Engineer: The target is a PABS domain-containing protein from Cohnella: MDYGMMQPIAEVRSPHNDIAVYETTQLDGETGKFRCMRFADEDVQGAMDLKNRQRLVLGYQQALVRLLERRDPSFRSLFVIGHGIGSIAGHFRGKTVKVAEIDEMVVELSRRYFDYRDDNVAIGDGRRLLAEEPDRSLDYIVLDAFTSKGTPAHFTTEQFFRLAADKLRPGGALVMNVMGRPRDDRLTEAIGTTLRRAFADVRCYSLPAERNRDRRNMIFCASDAASDFGDAGADLAEVELAEGHVIRDGLAG

The starting nanobody, numbered sequentially rather than by an antibody scheme, is: QVQLQESGGGSVQAGGSLRLSCVASGSILRILTMDWYRQAPGKQRELVAGIFSNGFTDYGDFVKGRFTISRDNAKNTVYLQMDSLKPEDTAVYYCAADARPSRYGERTYWGHGTQVTVSS

The two are predicted to dock like this:
């Protein structure tokens, strides 16, 4: 990966990621002052508006938070897999929030450069840490763990989705951010089909993209009963995915 | 309870050197970042140097290569070698650490500070 003419304020290598922190005046068509965390060249994990540090900057994060709040404005408990700079967890200060992050360098950088001060992040694999939660204890599980190679495979399997369903209270939901396409995307279609193995109601929303072939944020909401999001917002389109294959954990031997 | 204790402060002539040390003790599952900050009278506290758990370092712009941070993870100790000291470096220097006393308890802890005085 070549940063070219960029001058990052931090570049670190961890066992999990090559991470850059940099500042920019242009982000997603907006002029401003932003500090960003990025894995490799193309994966912005989070951005902070230096003129309004509490603002949710990334469009998919704004959409995800809106969906959670509209579906259940009185929710109390949230388990987040994937920390980034801590924007989602930080937005829900006042709720009971736990975060799982596998890369401790991500947590260190979020605290040094992105003002994250809550003491609710555990270092480890999100599937393993979720398994340690009491059954029927969570209102929401948010999966926001993606890399330059997409969503880690062990978070896309029938076994993982059943685990998530077991940890949710009745009426709770798993909400996933996935980079994909609403059509002709085998992995996205498979995730949707696999979610329906574990959840009675699966909705999928697409954020905008410039071209039909471009990958974009896709947000799944999976629950044991029909969800009512009201007006999901002009920046989201509900999509009907084609049926795909069921994804299962690999077995040794 | 995590506690941080600085040592090594004192008075020195301009151009001289000092070495600060800070040891973390108490109920510590893991220490992530360890830092030095400073605060001169009437000024805001500012980062001097930080060192991450993997050894990555960052420095305040005013350091200009004069200071070097290092750590000994086995001893939960961070050091600041300060060379080519200037009167403008006169301040109370504070050790800080991001530490986890338990699995979900990551927090910033602060030492009491040590005075550094640089005479003309």
């Amino acid at each position: 990966m070549d940063y070219g003419m960029m001058q990052p304020i931090a570049e670190v290598r961890s066992p999990h990621n090559d991470i850059a922190v940099y500042e920019t005046t242009q982000l997603d068509g907006e002029t401003g002052k932003f500090r960003c965390m990025r894995f490799a060249d193309e994966d912005v994990q989070g951005a902070m508006d230096l003129k309004n540090r509490q603002r949710l900057v990334l469009g998919y994060q704004q959409a995800l938070v809106r969906l959670l709040e509209r579906r259940d404005p009185s929710f109390r408990s949230l388990f987040v897999i994937g920390h980034g700079i801590g924007s989602i967890a930080g937005h829900f200060r006042g709720k009971t929030v736990k975060v799982a992050e596998i890369d401790e360098m991500v947590v260190e950088l979020s605290r040094r450069y992105f003002d994250y001060r809550d003491d609710n992040v555990a270092i480890g694999d999100g599937r393993r840490l979720l398994a340690e939660e009491p059954d029927r204890s969570l209102d929401y599980i948010v999966l926001d763990a993606f890399t330059s190679k997409g969503t880690p495979a062990h978070f896309t399997t029938e076994q993982f989705f059943r685990l998530a369903a077991d940890k949710l209270r009745p009426g709770g939901a798993l909400v996933m951010n996935v980079m994909g396409r609403p059509r002709d995307d085998r992995l996205t279609e498979a995730i949707g089909t696999t979610l329906r193995r574990a959840f009675a109601d699966v909705r999928c929303y697409s954020l905008p993209a410039e071209r039909n072939r471009d990958r974009r944020n896709m947000i799944f909401c999976a629950s044991d009963a029909a969800s009512d999001f009201g007006d999901a917002g002009a920046d989201l389109a509900e999509v009907e995915l084609a049926e795909g294959h069921v994804i299962r954990d690999g077995l040794a031997g | 309870q995590v506690q941080l204790q600085e040592s090594g402060g004192g008075s020195v002539q301009a151009g001289g050197s000092l070495r600060l040390s800070c040891v973390a003790s108490g109920s510590i599952l893991r220490i992530l970042t360890m830092d030095w900050y400073r605060q001169a009278p009437g000024k805001q506290r500012e980062l001097v140097a930080g060192i991450f758990s993997n050894g990555f370092t960052d420095y305040g712009d005013f350091v200009k290569g004069r200071f070097t941070i290092s750590r000994d993870n086995a001893k939960n100790t961070v050091y600041l070698q300060m060379d080519s000291l200037k009167p403008e470096d006169t301040a109370v220097y504070y050790c800080a650490a991001d530490a986890r006393p338990s699995r979900y308890g990551e927090r910033t802890y602060w030492g009491h500070g040590t005075q550094v005085t640089v005479s003309s």

Analyst: Every structure here, and every verdict on whether an edit strengthens, weakens or maintains binding, comes from computation rather than measurement.

Engineer: With the starting nanobody as the template, what does R107D in CDR3 do?

Analyst: It is expected to reduce affinity. The binder's R107 lies against D119, in a target loop, and forms a salt bridge with it. Aspartate gives that up and only grazes the target's R111, while the binder's D98 loses its packing against R111. The acidic loop residue probably favors a positive partner.

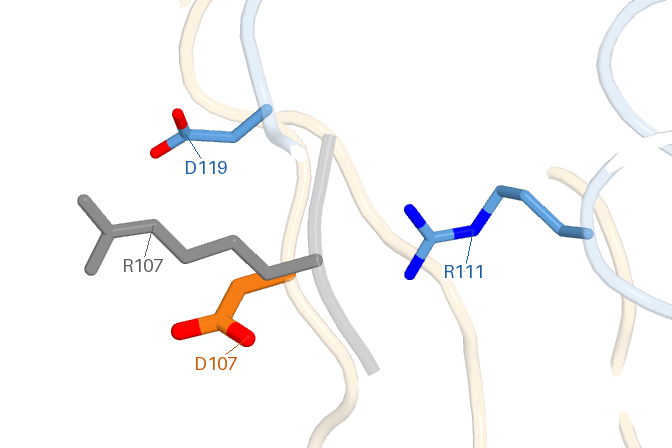
R107D beside target R111 and D119, with the old side chain in gray, the new one in orange and target residues in blue. Throughout, dashed lines are the polar contacts of just the one model drawn; a bond that most other predictions lack is treated as absent in the text.

Engineer: What about D58S in CDR2?

Analyst: That is expected to hurt. D58 makes a salt bridge with R112 and a hydrogen bond to Y113, both on a target helix. Serine keeps only a hydrogen bond to R112, which is probably a poor substitute for a charge pair.

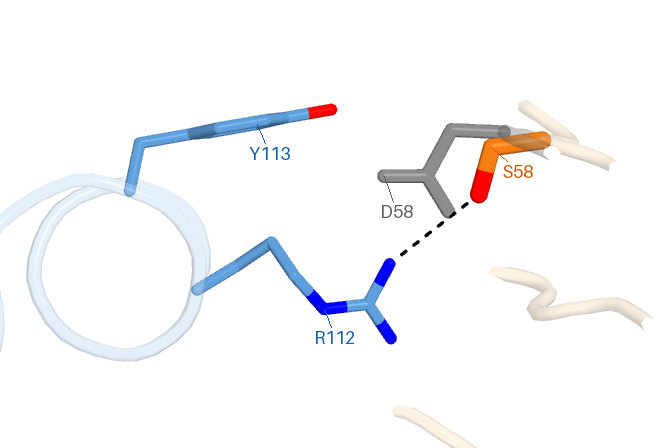
D58S with target R112 and Y113.

Engineer: How does F56R, also in CDR2, fare?

Analyst: It is expected to hurt badly. F56 rests on A10 and V12, a nonpolar patch on a target strand. The arginine candidate cannot be placed reliably, so its contacts are unknown, but a charged side chain plausibly suits that patch much less than a phenyl ring.

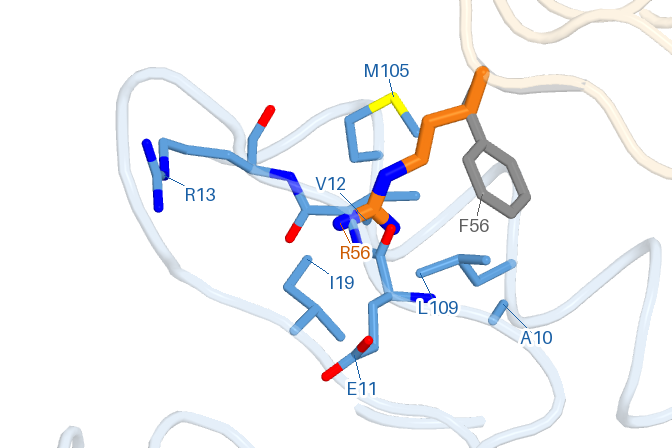
F56R laid onto the template's pose, near target A10, V12, M105 and L109.

Engineer: And D98T in CDR3?

Analyst: Affinity is expected to fall sharply. D98 sits against the target's helical R111 and pairs with its charge. Threonine cannot form that salt bridge, and no dependable binding arrangement emerges, which suggests the pair helps anchor the loop.

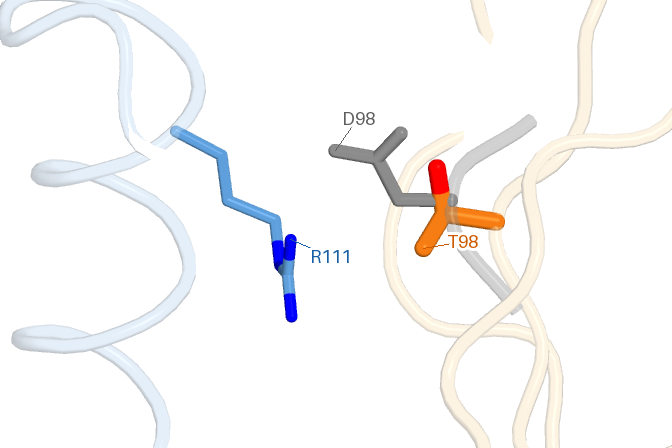
D98T with target R111.

Engineer: What happens with Y104D in CDR3?

Analyst: Predicted affinity stays about the same, so the template stands. The tyrosine covers the target's K98, N120, V121 and A122, whereas aspartate just brushes D119, N120 and V121. The binder's R103 also slips off target A122 and L129, and its S53 loses a hydrogen bond to target E104. The contacts don't explain why these losses cost so little.

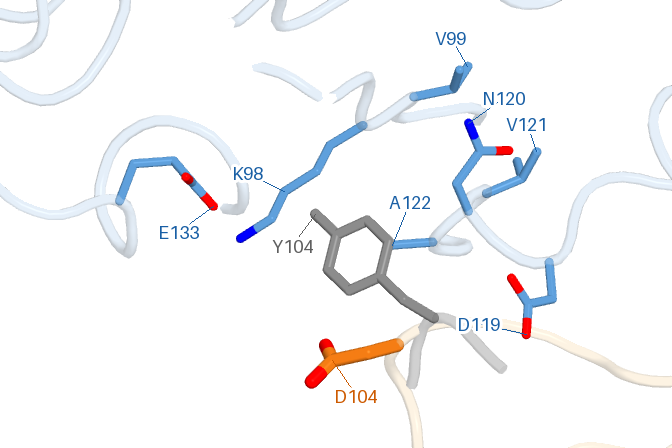
Y104D among target K98, D119, N120, V121 and A122.

Engineer: How about T108L in CDR3?

Analyst: It is expected to reduce affinity. T108 hydrogen-bonds to the target's R111, which leucine hardly reaches. Elsewhere, binder R30 gains packing with target E104, and binder G105 gains a backbone hydrogen bond with target V121. However, the binder's R103 leaves A122 and L129, and its Y104 leaves N120. The hydroxyl may help hold CDR3 in position.

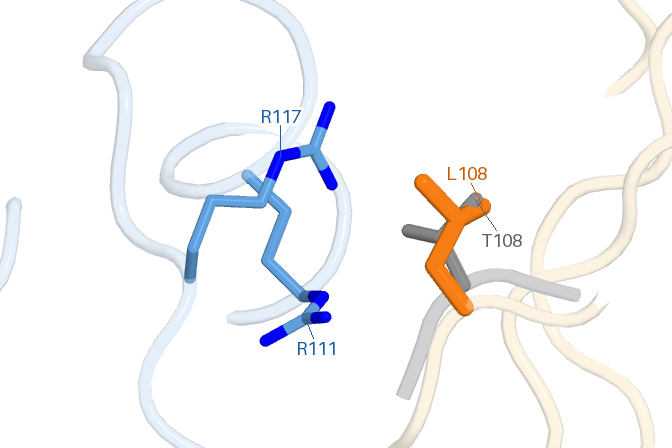
T108L with target R111 and R117.

Engineer: What does G50K in CDR2 do?

Analyst: It is expected to hurt a great deal. G50 has only glancing contact with the target's R112, and with lysine there the complex has no trustworthy model. A long, positive side chain could crowd that arginine and repel it.

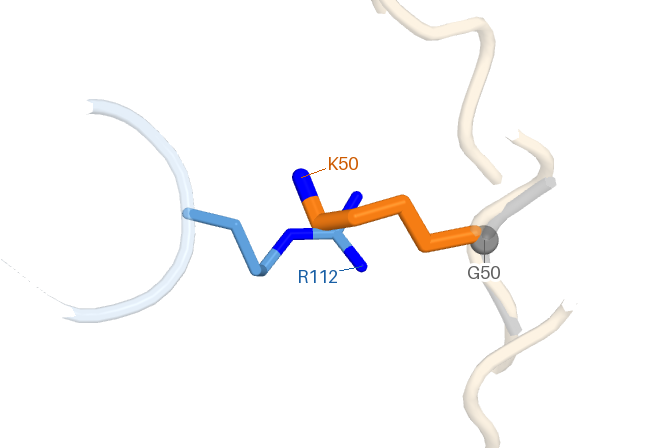
G50K laid onto the template's pose, beside target R112.

Engineer: And S53G in CDR2?

Analyst: Binding is expected to be essentially unchanged, and the edit is not kept. S53 hydrogen-bonds to the target's E104 and E108, reaching E108 through its backbone too. Glycine holds no consistent contact, the binder's D98 loses packing against R111, and binder D98 and E106 end up near the like-charged E108. The serine's bonds appear dispensable, perhaps because water can satisfy those glutamates instead.

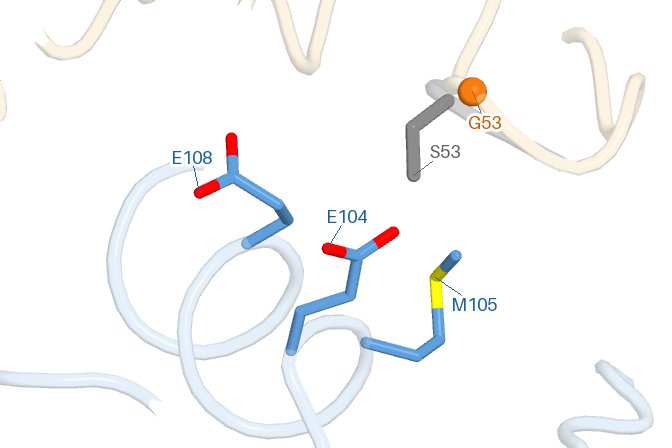
S53G with target E104, M105 and E108.

Engineer: What about D98S in CDR3?

Analyst: A large loss of affinity is expected. Like threonine, serine cannot reproduce the aspartate's salt bridge with target R111, and this candidate also has no reliable placement. Branched or not, a small hydroxyl side chain seems unable to replace the negative charge.

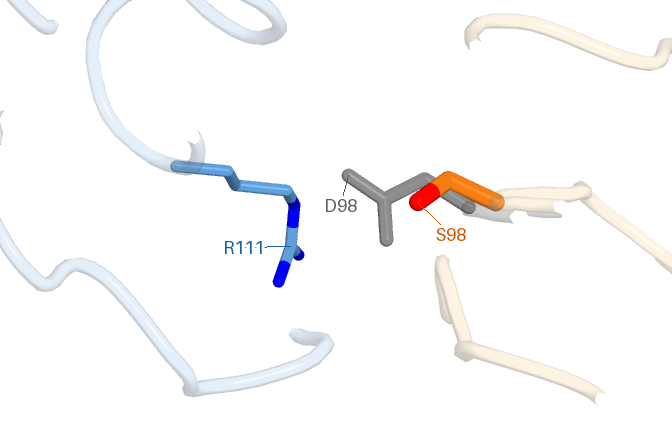
D98S with target R111.

Engineer: How does R30Y in CDR1 fare?

Analyst: It is expected to hurt severely. R30 forms a salt bridge with E104 on the target helix. Tyrosine offers bulk and a hydroxyl but no positive charge, and how this candidate would bind is left uncertain.

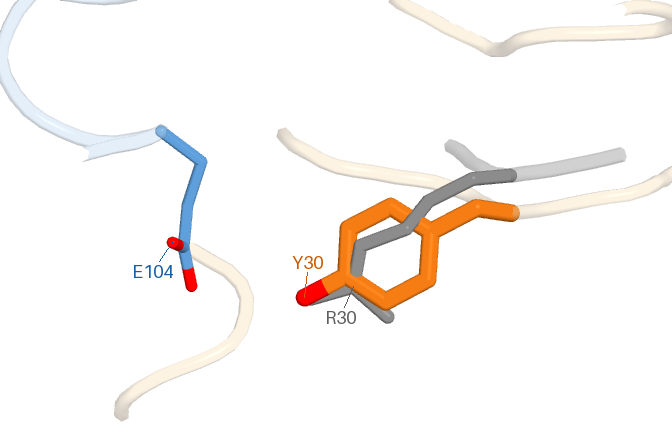
R30Y with target E104.

Engineer: And R30N at the same position?

Analyst: This too is expected to reduce affinity greatly, again without a credible bound structure. Neither a large aromatic nor a small amide stands in for arginine, so the likely requirement is a positive charge that reaches the target's E104.

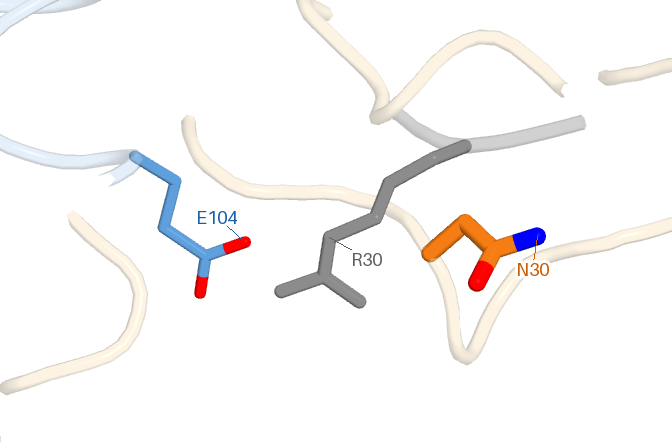
R30N with target E104.

Engineer: What does Y104W in CDR3 do?

Analyst: It is expected to enhance affinity, and this candidate becomes the template. Tryptophan keeps the tyrosine's contacts with target K98, N120, V121 and A122 and extends to F79. Binder G105 gains a backbone hydrogen bond with target V121, and binder R30 settles against target E104. Since aspartate was tolerated here, a ring seems optional, but the larger one probably pays by covering more of these strands.

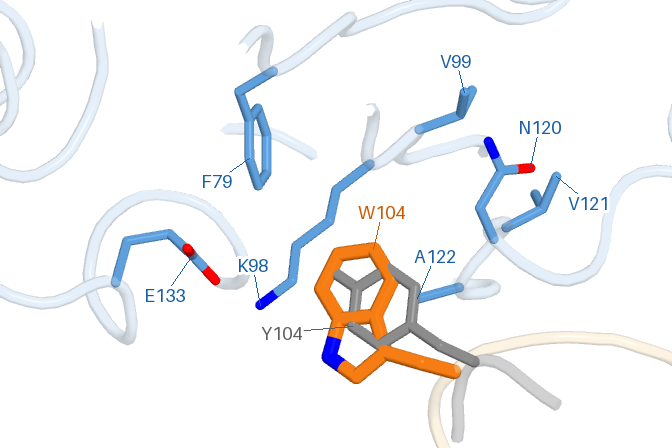
Y104W among target F79, K98, N120, V121 and A122.

Engineer: With W104 in place, what about E106M in CDR3?

Analyst: It is expected to help, so the template now carries M106 as well. Both side chains lie against the target's V107 and R111, though the glutamate's backbone hydrogen bond to D119 goes. Binder W104 now reaches target V99, and binder T33 gains a backbone hydrogen bond to target E108. The binder's R100 and G105 lose hydrogen bonds to the backbone of V121, and R30 loses its added packing. Methionine probably suits the valine and the arginine's hydrocarbon stem better than an acid does.

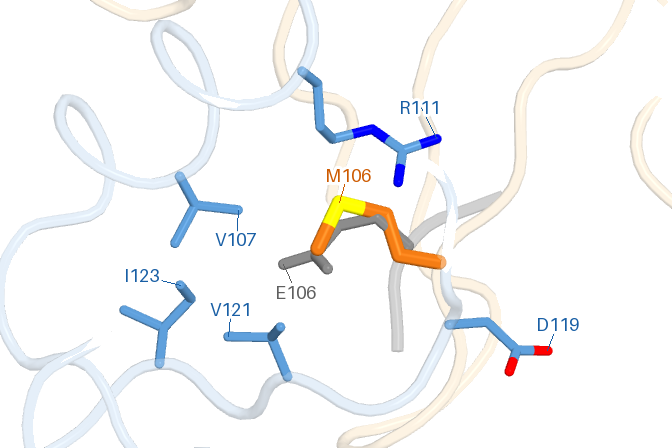
E106M with target V107, R111 and D119.

Engineer: How does L32N in CDR1 do on that template?

Analyst: Affinity is expected to rise, and N32 joins the template. Leucine leans on the target's E104 and E108 without being able to hydrogen-bond through its side chain. Asparagine stays against E108 and adds a hydrogen bond to it, while binder R100 gains a salt bridge with E104. The binder's T33 loses its backbone bond to E108, and its D98 loses packing against R111. An amide plausibly fits this acidic surface better.

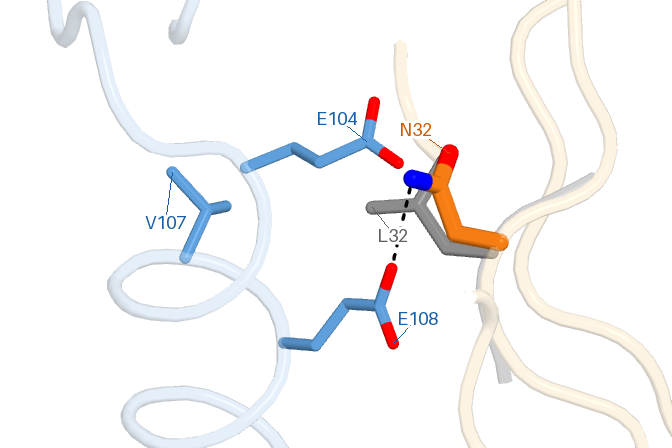
L32N with target E104, V107 and E108.

Engineer: And M106D in CDR3?

Analyst: It is expected to hurt considerably, so methionine stays. Aspartate still meets the target's R111 but no longer reaches V107. Binder R100 regains its hydrogen bond to the V121 backbone but loses its salt bridge with E104. The binder's N32 also loses its bond to E108, and W104 leaves V99. Both acids trail methionine, suggesting that length and nonpolar surface matter more here than a charge opposite R111.

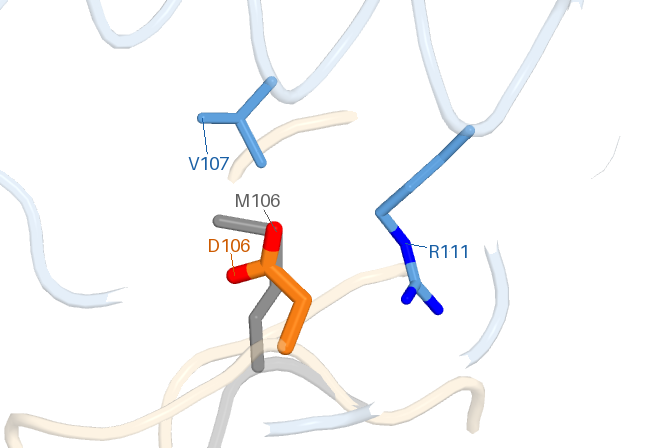
M106D with target V107 and R111.

Engineer: Which design comes out best overall?

Analyst: The one carrying Y104W, E106M and L32N. It is predicted to bind far better than the start, with a confidently modelled interface. Its sequence is: QVQLQESGGGSVQAGGSLRLSCVASGSILRINTMDWYRQAPGKQRELVAGIFSNGFTDYGDFVKGRFTISRDNAKNTVYLQMDSLKPEDTAVYYCAADARPSRWGMRTYWGHGTQVTVSS

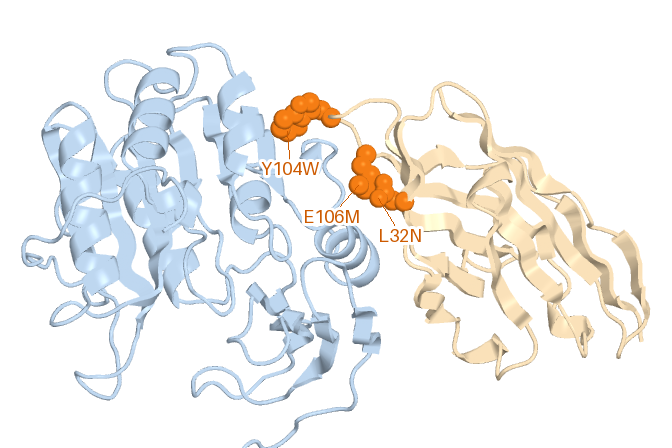
The whole final complex, with the target in pale blue, the binder in pale orange and the side chains that differ from the start as orange spheres.

Engineer: What does this target want from a binder?

Analyst: The predictions favor complementary charges along the target helix from E104 to Y113. That means binder R30 facing E104, D98 facing R111 and D58 facing R112, with R107 meeting D119 in the nearby loop. They also favor hydrogen-bonding side chains at binder N32, beside E108, and T108, beside R111.

Around that polar core, they favor binder F56 on the target's A10 and V12, a long nonpolar M106 on V107, and a broad W104 across F79, K98, V99 and N120 to A122. The binder's D35, F52 and R103 also contact the target, but no candidate tests them, while S53 appears replaceable by glycine.

The edits to avoid, on these predictions, are those that neutralize or reverse the binder's charges at 30, 58, 98 or 107, put a charge at 56 or 106, remove the hydroxyl at 108, or place a long positive side chain at 50, next to the target's R112.